The target is a bacterial transcriptional regulator of the PadR family, a group of DNA-binding proteins. The site spans helical surfaces and the strands and loops beside them, and the binder is a nanobody.

Target sequence: MIDEVLKPATREILLAFWKVHILHHAAEGPIHGQWVTEELRRHGYEISPGTLYPLLNRLERQGWLRRLKGERGGPKARKSYRLTARGLKVLDHVRLQVRELYEEVACESKRR

Starting nanobody: EVQLVESGGGLVQAGGSLRLSCVASGITDDDDFMAWYRQPPGNERDWVATIIDDLTKYADSVKGRFTVSRDNAKNTLYLQMNSLEPEDTATYYCWDGDSDIWGQGTLVTVSS

The predicted pose of the binder on its target:
């Protein structure tokens, strides 16, 4: 099946898309792993917990997300994150780059 | 303890304007992520706008018509709503994203 040959290459690229998706929705309100999984599935993506949680941890370490103060529960409590000011600045900049990329690789319109 | 009190709701004709206020108490410098949500009658609560420090983001349905601002000296978050439409009819809620505390809501009714 062609999907098995393409999975490693598309995953490398999809990690960047998933980061942008996560930042975009974090600007609307708190996010957590289960919600991210369901949201990405609606867009045709499947992300494993073994990929998702390291990704969220990285976004937190970069200072783009922060853990919510009130969600410290036990081992079954979900970890929720909010967007930081730095994260919003990153998102706004990346949005400009996404628009430029779309115009170059997916849009047939001439620029003039 | 964080407490949020919204005010400024009321009945307004389509095309009109209202300014909502959210007075916060018990907040600190760490409480920099705040948002407005709204719940139309019989529907789920929808995100309207976010402010993180002085950076803002808006739902597509309100862009260009609504403006979020903050007066830190008064610990007050504002939502200026212009060009109101009947579809803007909802209970509007202020939310502190750092403490996950909601206000009681203020009702906005837009008549045609």

The target's A27, L83, A85 and L88 offer nonpolar surface, with the loop around P30 and the positive R66, R82 and R95 nearby. Numbering is sequential along each chain, without an antibody scheme. Every structure and outcome here is a model's prediction, and none is a laboratory measurement. Each round swaps binder residues in the working design, the best so far.

Q: The binder's I52, in CDR2, lies against the target's L83, T84, A85 and L88. By the model's estimate, does I52W strengthen, weaken or preserve binding?

A: It weakens it greatly, by this estimate. The model finds no convincing placement for the binder, perhaps because tryptophan is too bulky for this spot.

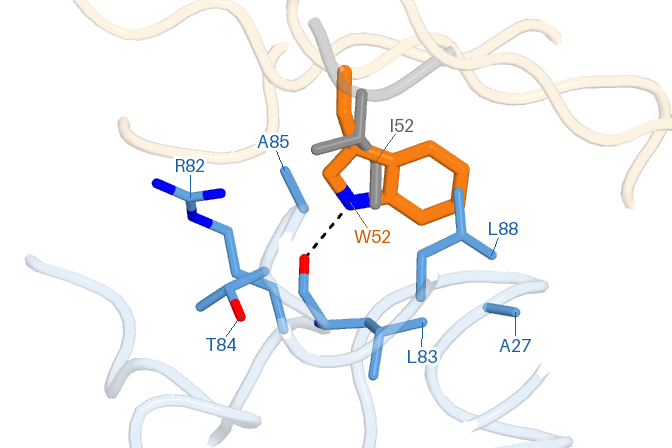
Binder swap I52W beside target L83, T84, A85 and L88, with the old side chain gray, the new one orange and the target blue. Here and below, any dashes link polar atoms that lie close in one sampled model; a bond that most other predictions lack is treated as absent in the text.

Q: Would I52F, at that same L83 to L88 patch, be expected to outcompete the working design?

A: No, it is predicted to lose badly. The binding arrangement is again uncertain. Phenylalanine is hydrophobic like isoleucine, so shape probably matters too.

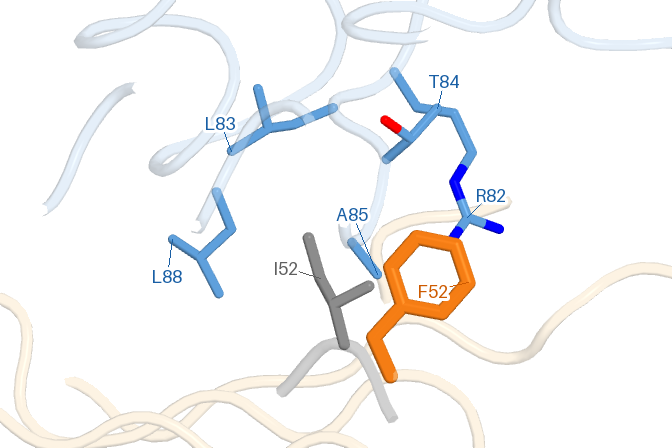
I52F beside target L83, T84, A85 and L88.

Q: The binder's D30, in CDR1, has no consistent partner, while its K57, in CDR2, rests on target A27 near the like-charged R95. Do D30Y and K57N together leave predicted affinity intact?

A: No, predicted affinity drops, and no reliable complex emerges. Asparagine removes a possible repulsion but may be too short to cover A27. Neither swap can be blamed alone.

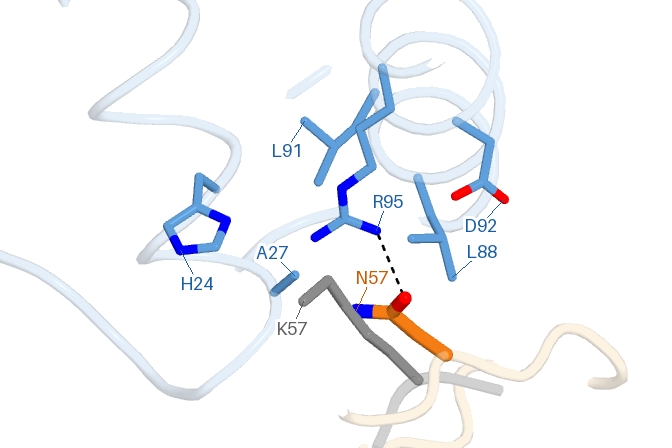
K57N with target A27, L88, L91 and R95.

Q: The binder's F33, in CDR1, presses on target R82 and L83, and K57 on A27. What is the estimate for F33Q with K57W?

A: Much weaker predicted binding, with no dependable pose. Losing a ring at 33, adding one at 57, or both could be responsible.

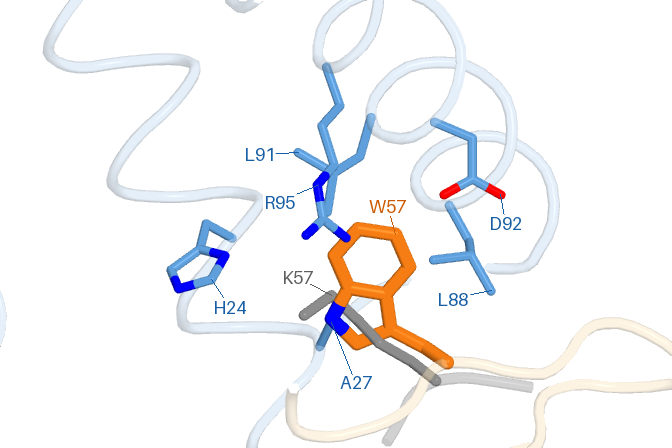
K57W with target A27, L88, L91 and R95.

Q: The binder's T50, in CDR2, hydrogen-bonds to the backbone of target A27. Would T50K outcompete the working design in the model?

A: Plausibly not; they look evenly matched. Lysine keeps the bond as the binder shifts. Binder F33 reaches A27, and D53 pairs with R82 and bonds to the A85 backbone, while W47 and K57 lose their packing on E28 and A27. These changes may cancel, and T50 stays.

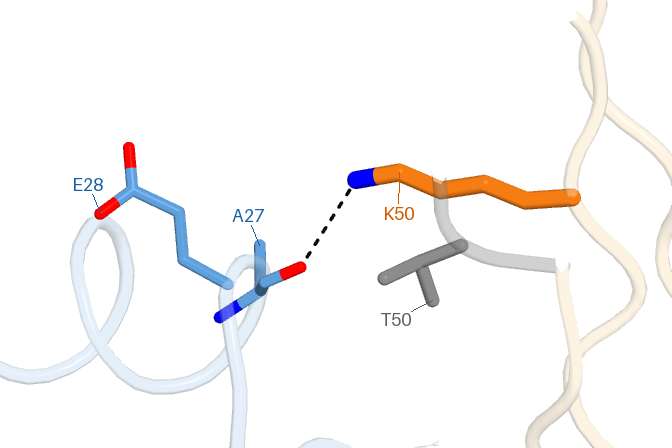
T50K with target A27 and E28.

Q: The binder's L55, in CDR2, covers target A85, L88 and K89. Does L55I leave modelled affinity intact?

A: Yes, it is essentially intact. Isoleucine covers the same residues, as suits a similar hydrophobic side chain. Binder K57 also reaches L88 and L91, without evident benefit, so L55 stays.

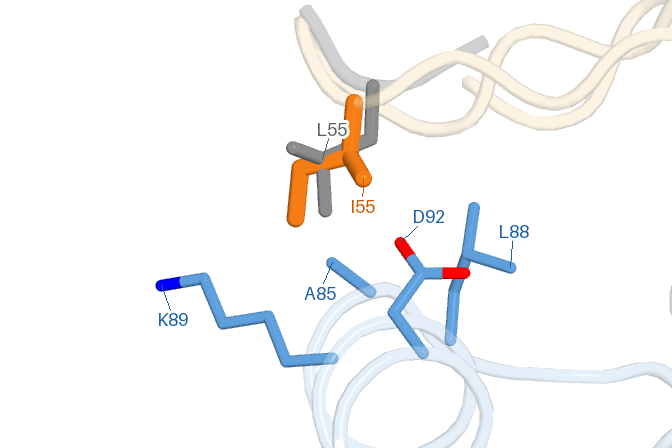
L55I with target A85, L88 and K89.

Q: The binder's D98, in CDR3, forms salt bridges with target R66 and R82 and leans on R82. Is D98E estimated to strengthen, weaken or preserve binding?

A: It preserves it, by this estimate. Glutamate keeps the bridges but not the packing, suggesting that charge matters more than length. D98 stays.

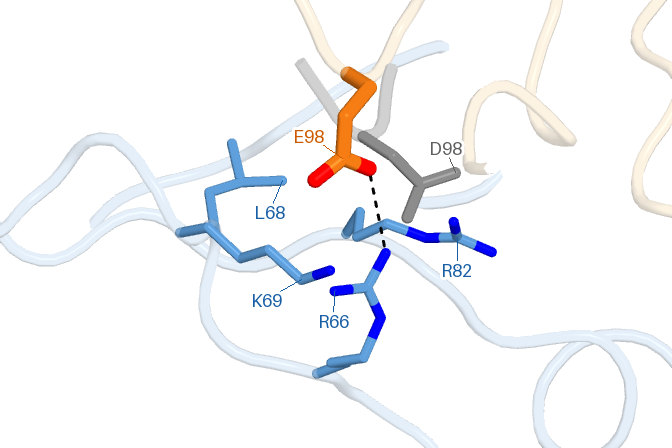
D98E with target R66 and R82.

Q: Would I52T, where isoleucine meets target L83, T84, A85 and L88, be expected to beat the working design?

A: No, plausibly it would lose, and its pose is uncertain. Threonine is branched like isoleucine but smaller and polar. Given the aromatic results, this patch seems to want a medium-sized aliphatic side chain.

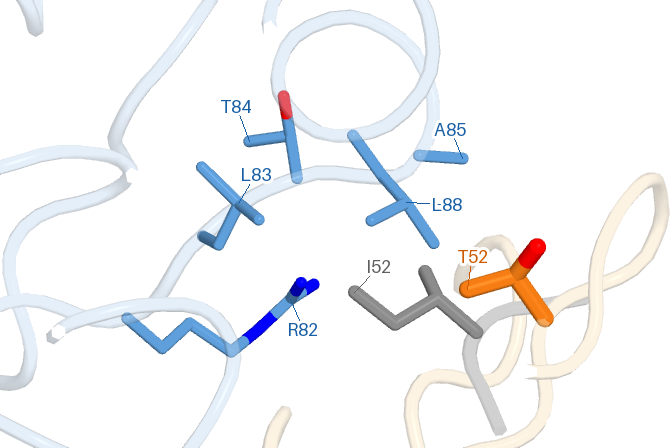
I52T beside target L83, T84, A85 and L88.

Q: The binder's T56, in CDR2, only grazes target L88. Does predicted affinity survive T56I?

A: Yes, it is about the same. Isoleucine finds no lasting partner, so its added hydrophobic surface probably goes unused. The starting sequence remains the working design.

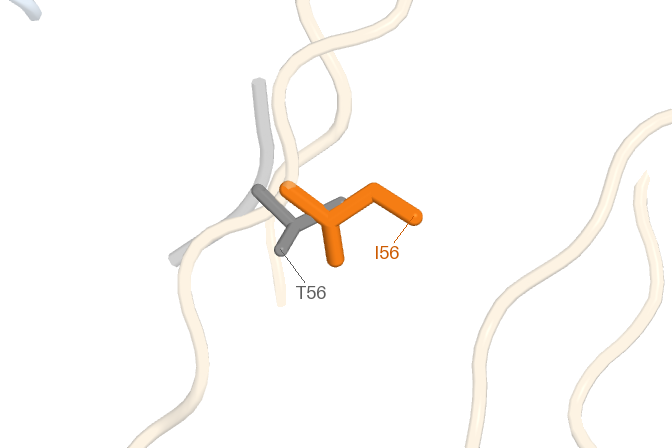
T56I, with no target residue near enough to be drawn.

Q: The binder's D53, in CDR2, just brushes target A85. What is the estimate for D53E?

A: It strengthens binding, by this estimate. Glutamate settles against A85, probably thanks to its extra methylene, and binder D30 gains a backbone hydrogen bond with R66. D53E enters the working design.

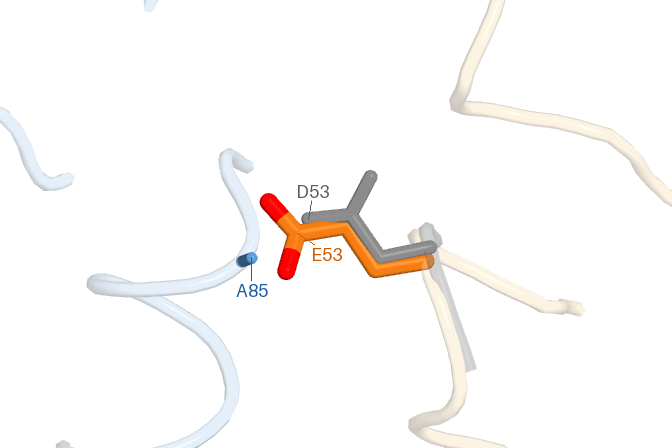
D53E with target A85.

Q: The binder's D32, in CDR1, forms a salt bridge with target R82. Would D32W outcompete the working design in the model?

A: No, plausibly it would lose. Tryptophan hardly reaches R82. Binder D31 gains a bridge to R66, but the D30 bond to R66 goes, as does the packing of F33 on L83 and of D98 on R82. The ring may unsettle its neighbours.

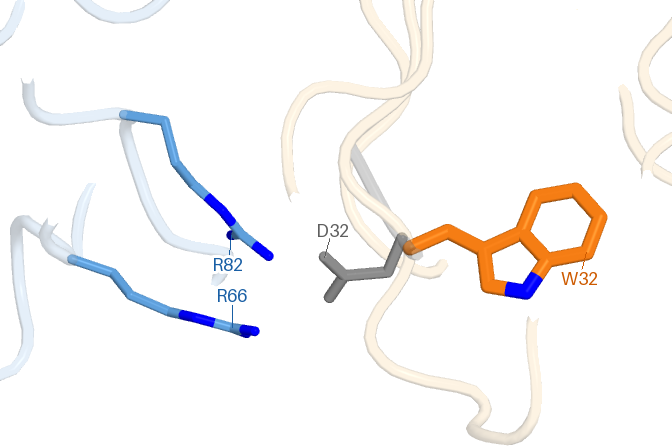
D32W with target R66 and R82.

Q: The binder's E53 rests on target A85. Does E53M leave predicted affinity intact?

A: No, predicted affinity drops. Methionine still lies against A85, so the contacts do not explain the loss. The position may favor both reach and an acidic tip, which only glutamate combines among the residues tried.

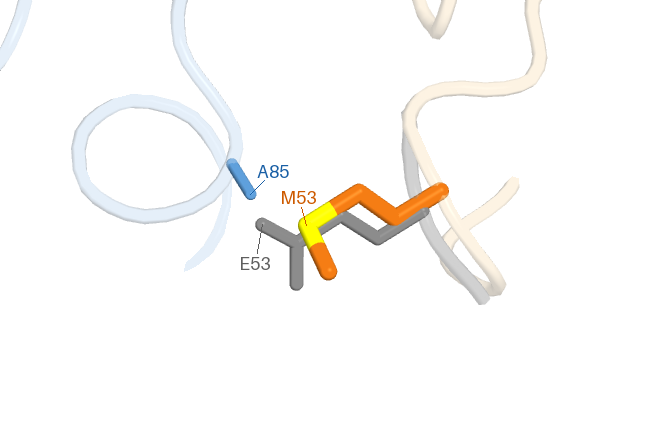
E53M with target A85.

Q: Is D32R, at the binder residue that bridges to target R82, estimated to strengthen, weaken or preserve binding?

A: It strengthens it, by this estimate, although arginine scarcely touches R82. Binder D31 now bridges to R66 and makes a backbone hydrogen bond with R82, and F33 extends to A27. The D30 bond and D98's packing on R82 disappear.

Tryptophan also brought the D31 bridge, so that alone cannot explain the gain. Arginine may help indirectly, by leaving D31 and F33 better placed. D32R joins D53E in the working design.

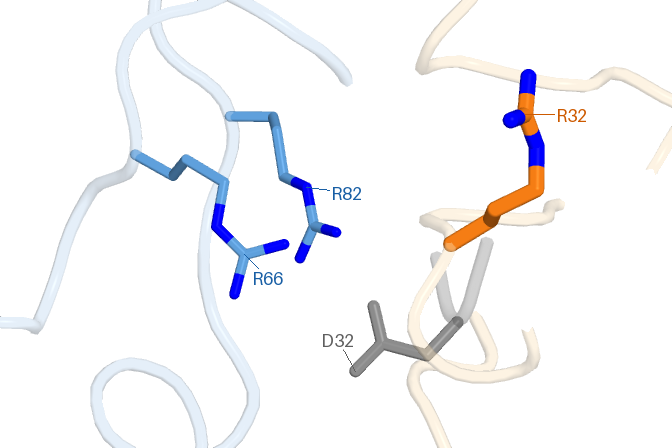
D32R with target R66 and R82.

Q: Would T50Y, where the binder's threonine bonds to the target's A27 backbone, be expected to outcompete the working design?

A: No, it is predicted to lose heavily, and the model cannot place it with confidence. A rigid ring may not fit where flexible lysine did.

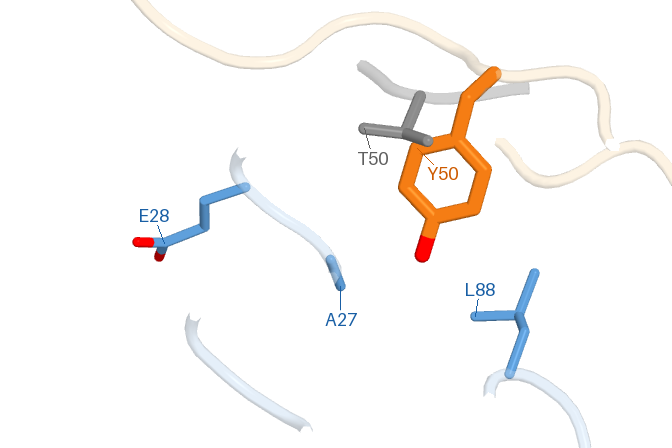
T50Y with target A27, E28 and L88.

Q: Does T50Q, at that same bond to A27, leave modelled affinity intact?

A: No, modelled affinity falls. Glutamine only skims A27 and L88, without the hydrogen bond, which is a likely cause. Binder I52 gains packing on L88, and D98 on L68 and R82, but D31 loses its R66 bridge and F33 slips off G29 and L83.

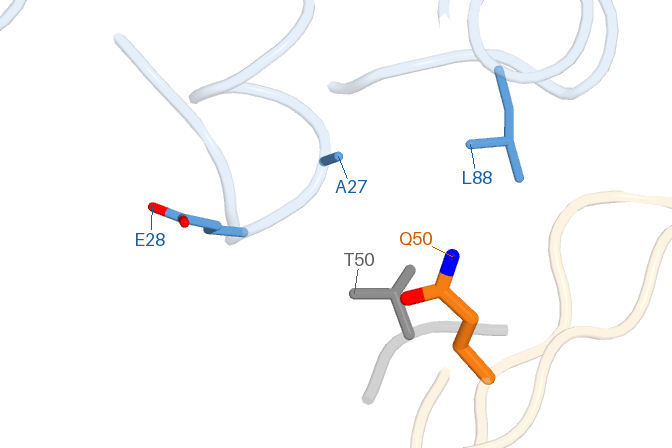
T50Q with target A27, E28 and L88.

Q: The binder's F33 now spans target A27, E28, G29, R82 and L83. What is the estimate for F33L?

A: It weakens binding, by this estimate. Leucine holds on to R82 alone, so the breadth of the aromatic ring is probably what links the two stretches of target.

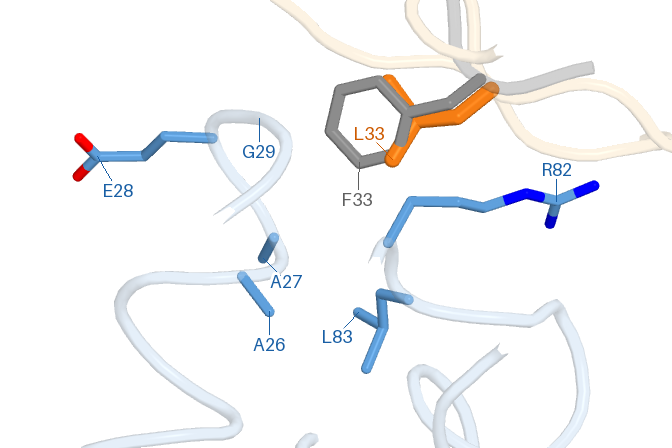
F33L with target A27, E28, G29, R82 and L83.

Q: Would T50N, again replacing the binder's link to the A27 backbone, beat the working design in the model?

A: No, it is predicted to fall far behind. Asparagine merely brushes A27 and L88. Binder K57 reaches D92 and D100 reaches P30, but D31 loses its bond with R82, F33 leaves G29 and W47 leaves E28. Only threonine and lysine show the A27 bond, so being polar seems insufficient without the geometry to make it.

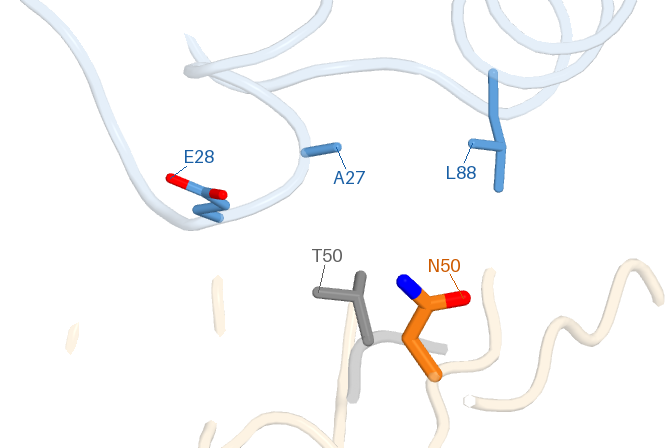
T50N with target A27, E28 and L88.

Q: The binder's L55 now lies on target A85 and K89. Does L55W leave predicted affinity intact?

A: No, predicted affinity drops. Tryptophan keeps those partners and adds L88, so lost contact is not the explanation. The large ring may simply sit less comfortably on this helix.

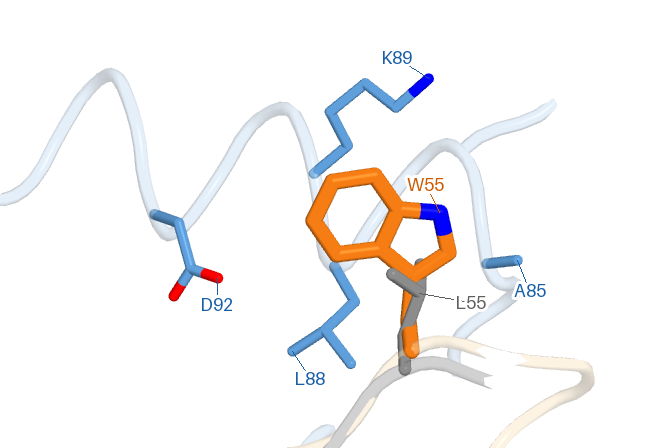
L55W with target A85, L88 and K89.

Q: The binder's L55 lies on target A85 and K89, and its S99, in CDR3, lightly touches E71. Are L55V and S99D together estimated to strengthen, weaken or preserve binding?

A: They strengthen it, by this estimate, and both are kept. Valine sits on L88 and K89, while aspartate lies near the like-charged E71, which would ordinarily be unfavorable. The compact valine may fit better, but the contacts give no clear reason, and neither swap is tested alone.

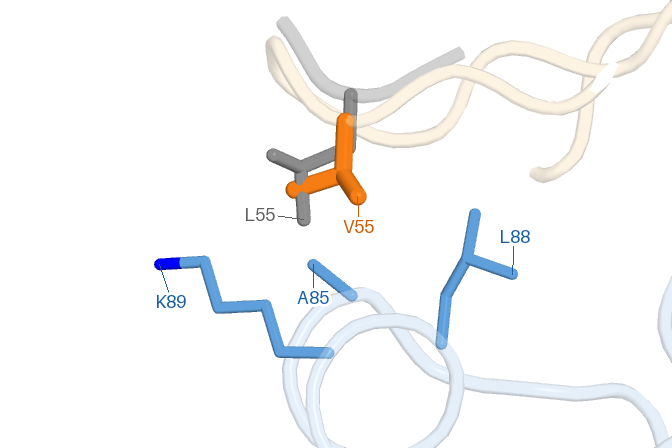
L55V with target A85, L88 and K89.

The best design overall carries D32R, D53E, L55V and S99D. It is predicted to bind far better than the start, with moderate confidence in the modelled interface.

Final nanobody: EVQLVESGGGLVQAGGSLRLSCVASGITDDDRFMAWYRQPPGNERDWVATIIEDVTKYADSVKGRFTVSRDNAKNTLYLQMNSLEPEDTATYYCWDGDDDIWGQGTLVTVSS

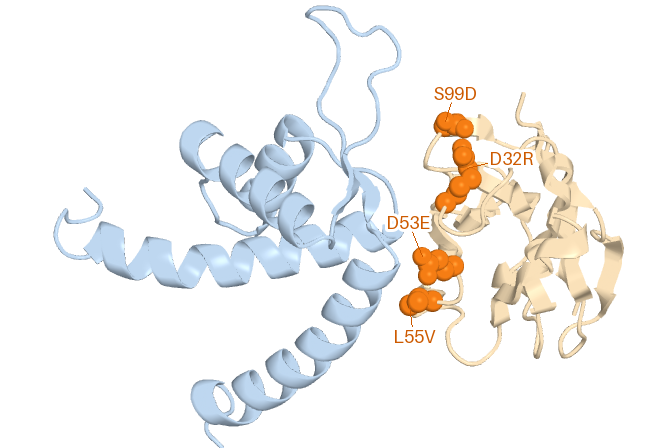
The whole final complex, with the target pale blue, the binder pale orange and the side chains that differ from the start as orange spheres.

What does this target want from a binder? The predictions favor isoleucine at binder position 52, against target L83 to A85, and phenylalanine at 33, spanning A27 to G29, R82 and L83. Position 50 should hydrogen-bond to the A27 backbone, as threonine does. Along the helix from A85 to K89, they favor glutamate at 53 and a modest aliphatic side chain at 55.

Acidic binder residues at 31 and 98 meet the target's R66 and R82, while arginine at 32 appears to help indirectly. The binder's framework Y37 and W47 against E28, its K57 on A27, L88 and L91, and its W95 on G29 and P30 complete the interface, though none is tested alone. Like charges remain, with binder K57 and K63 near R95 and D99 near E71, and their cost is unknown.

The predictions disfavor aromatic rings at 32, 50, 52 and 55, amides at 50, threonine at 52, methionine at 53 and leucine at 33. On this surface, they favor a close fit over added bulk.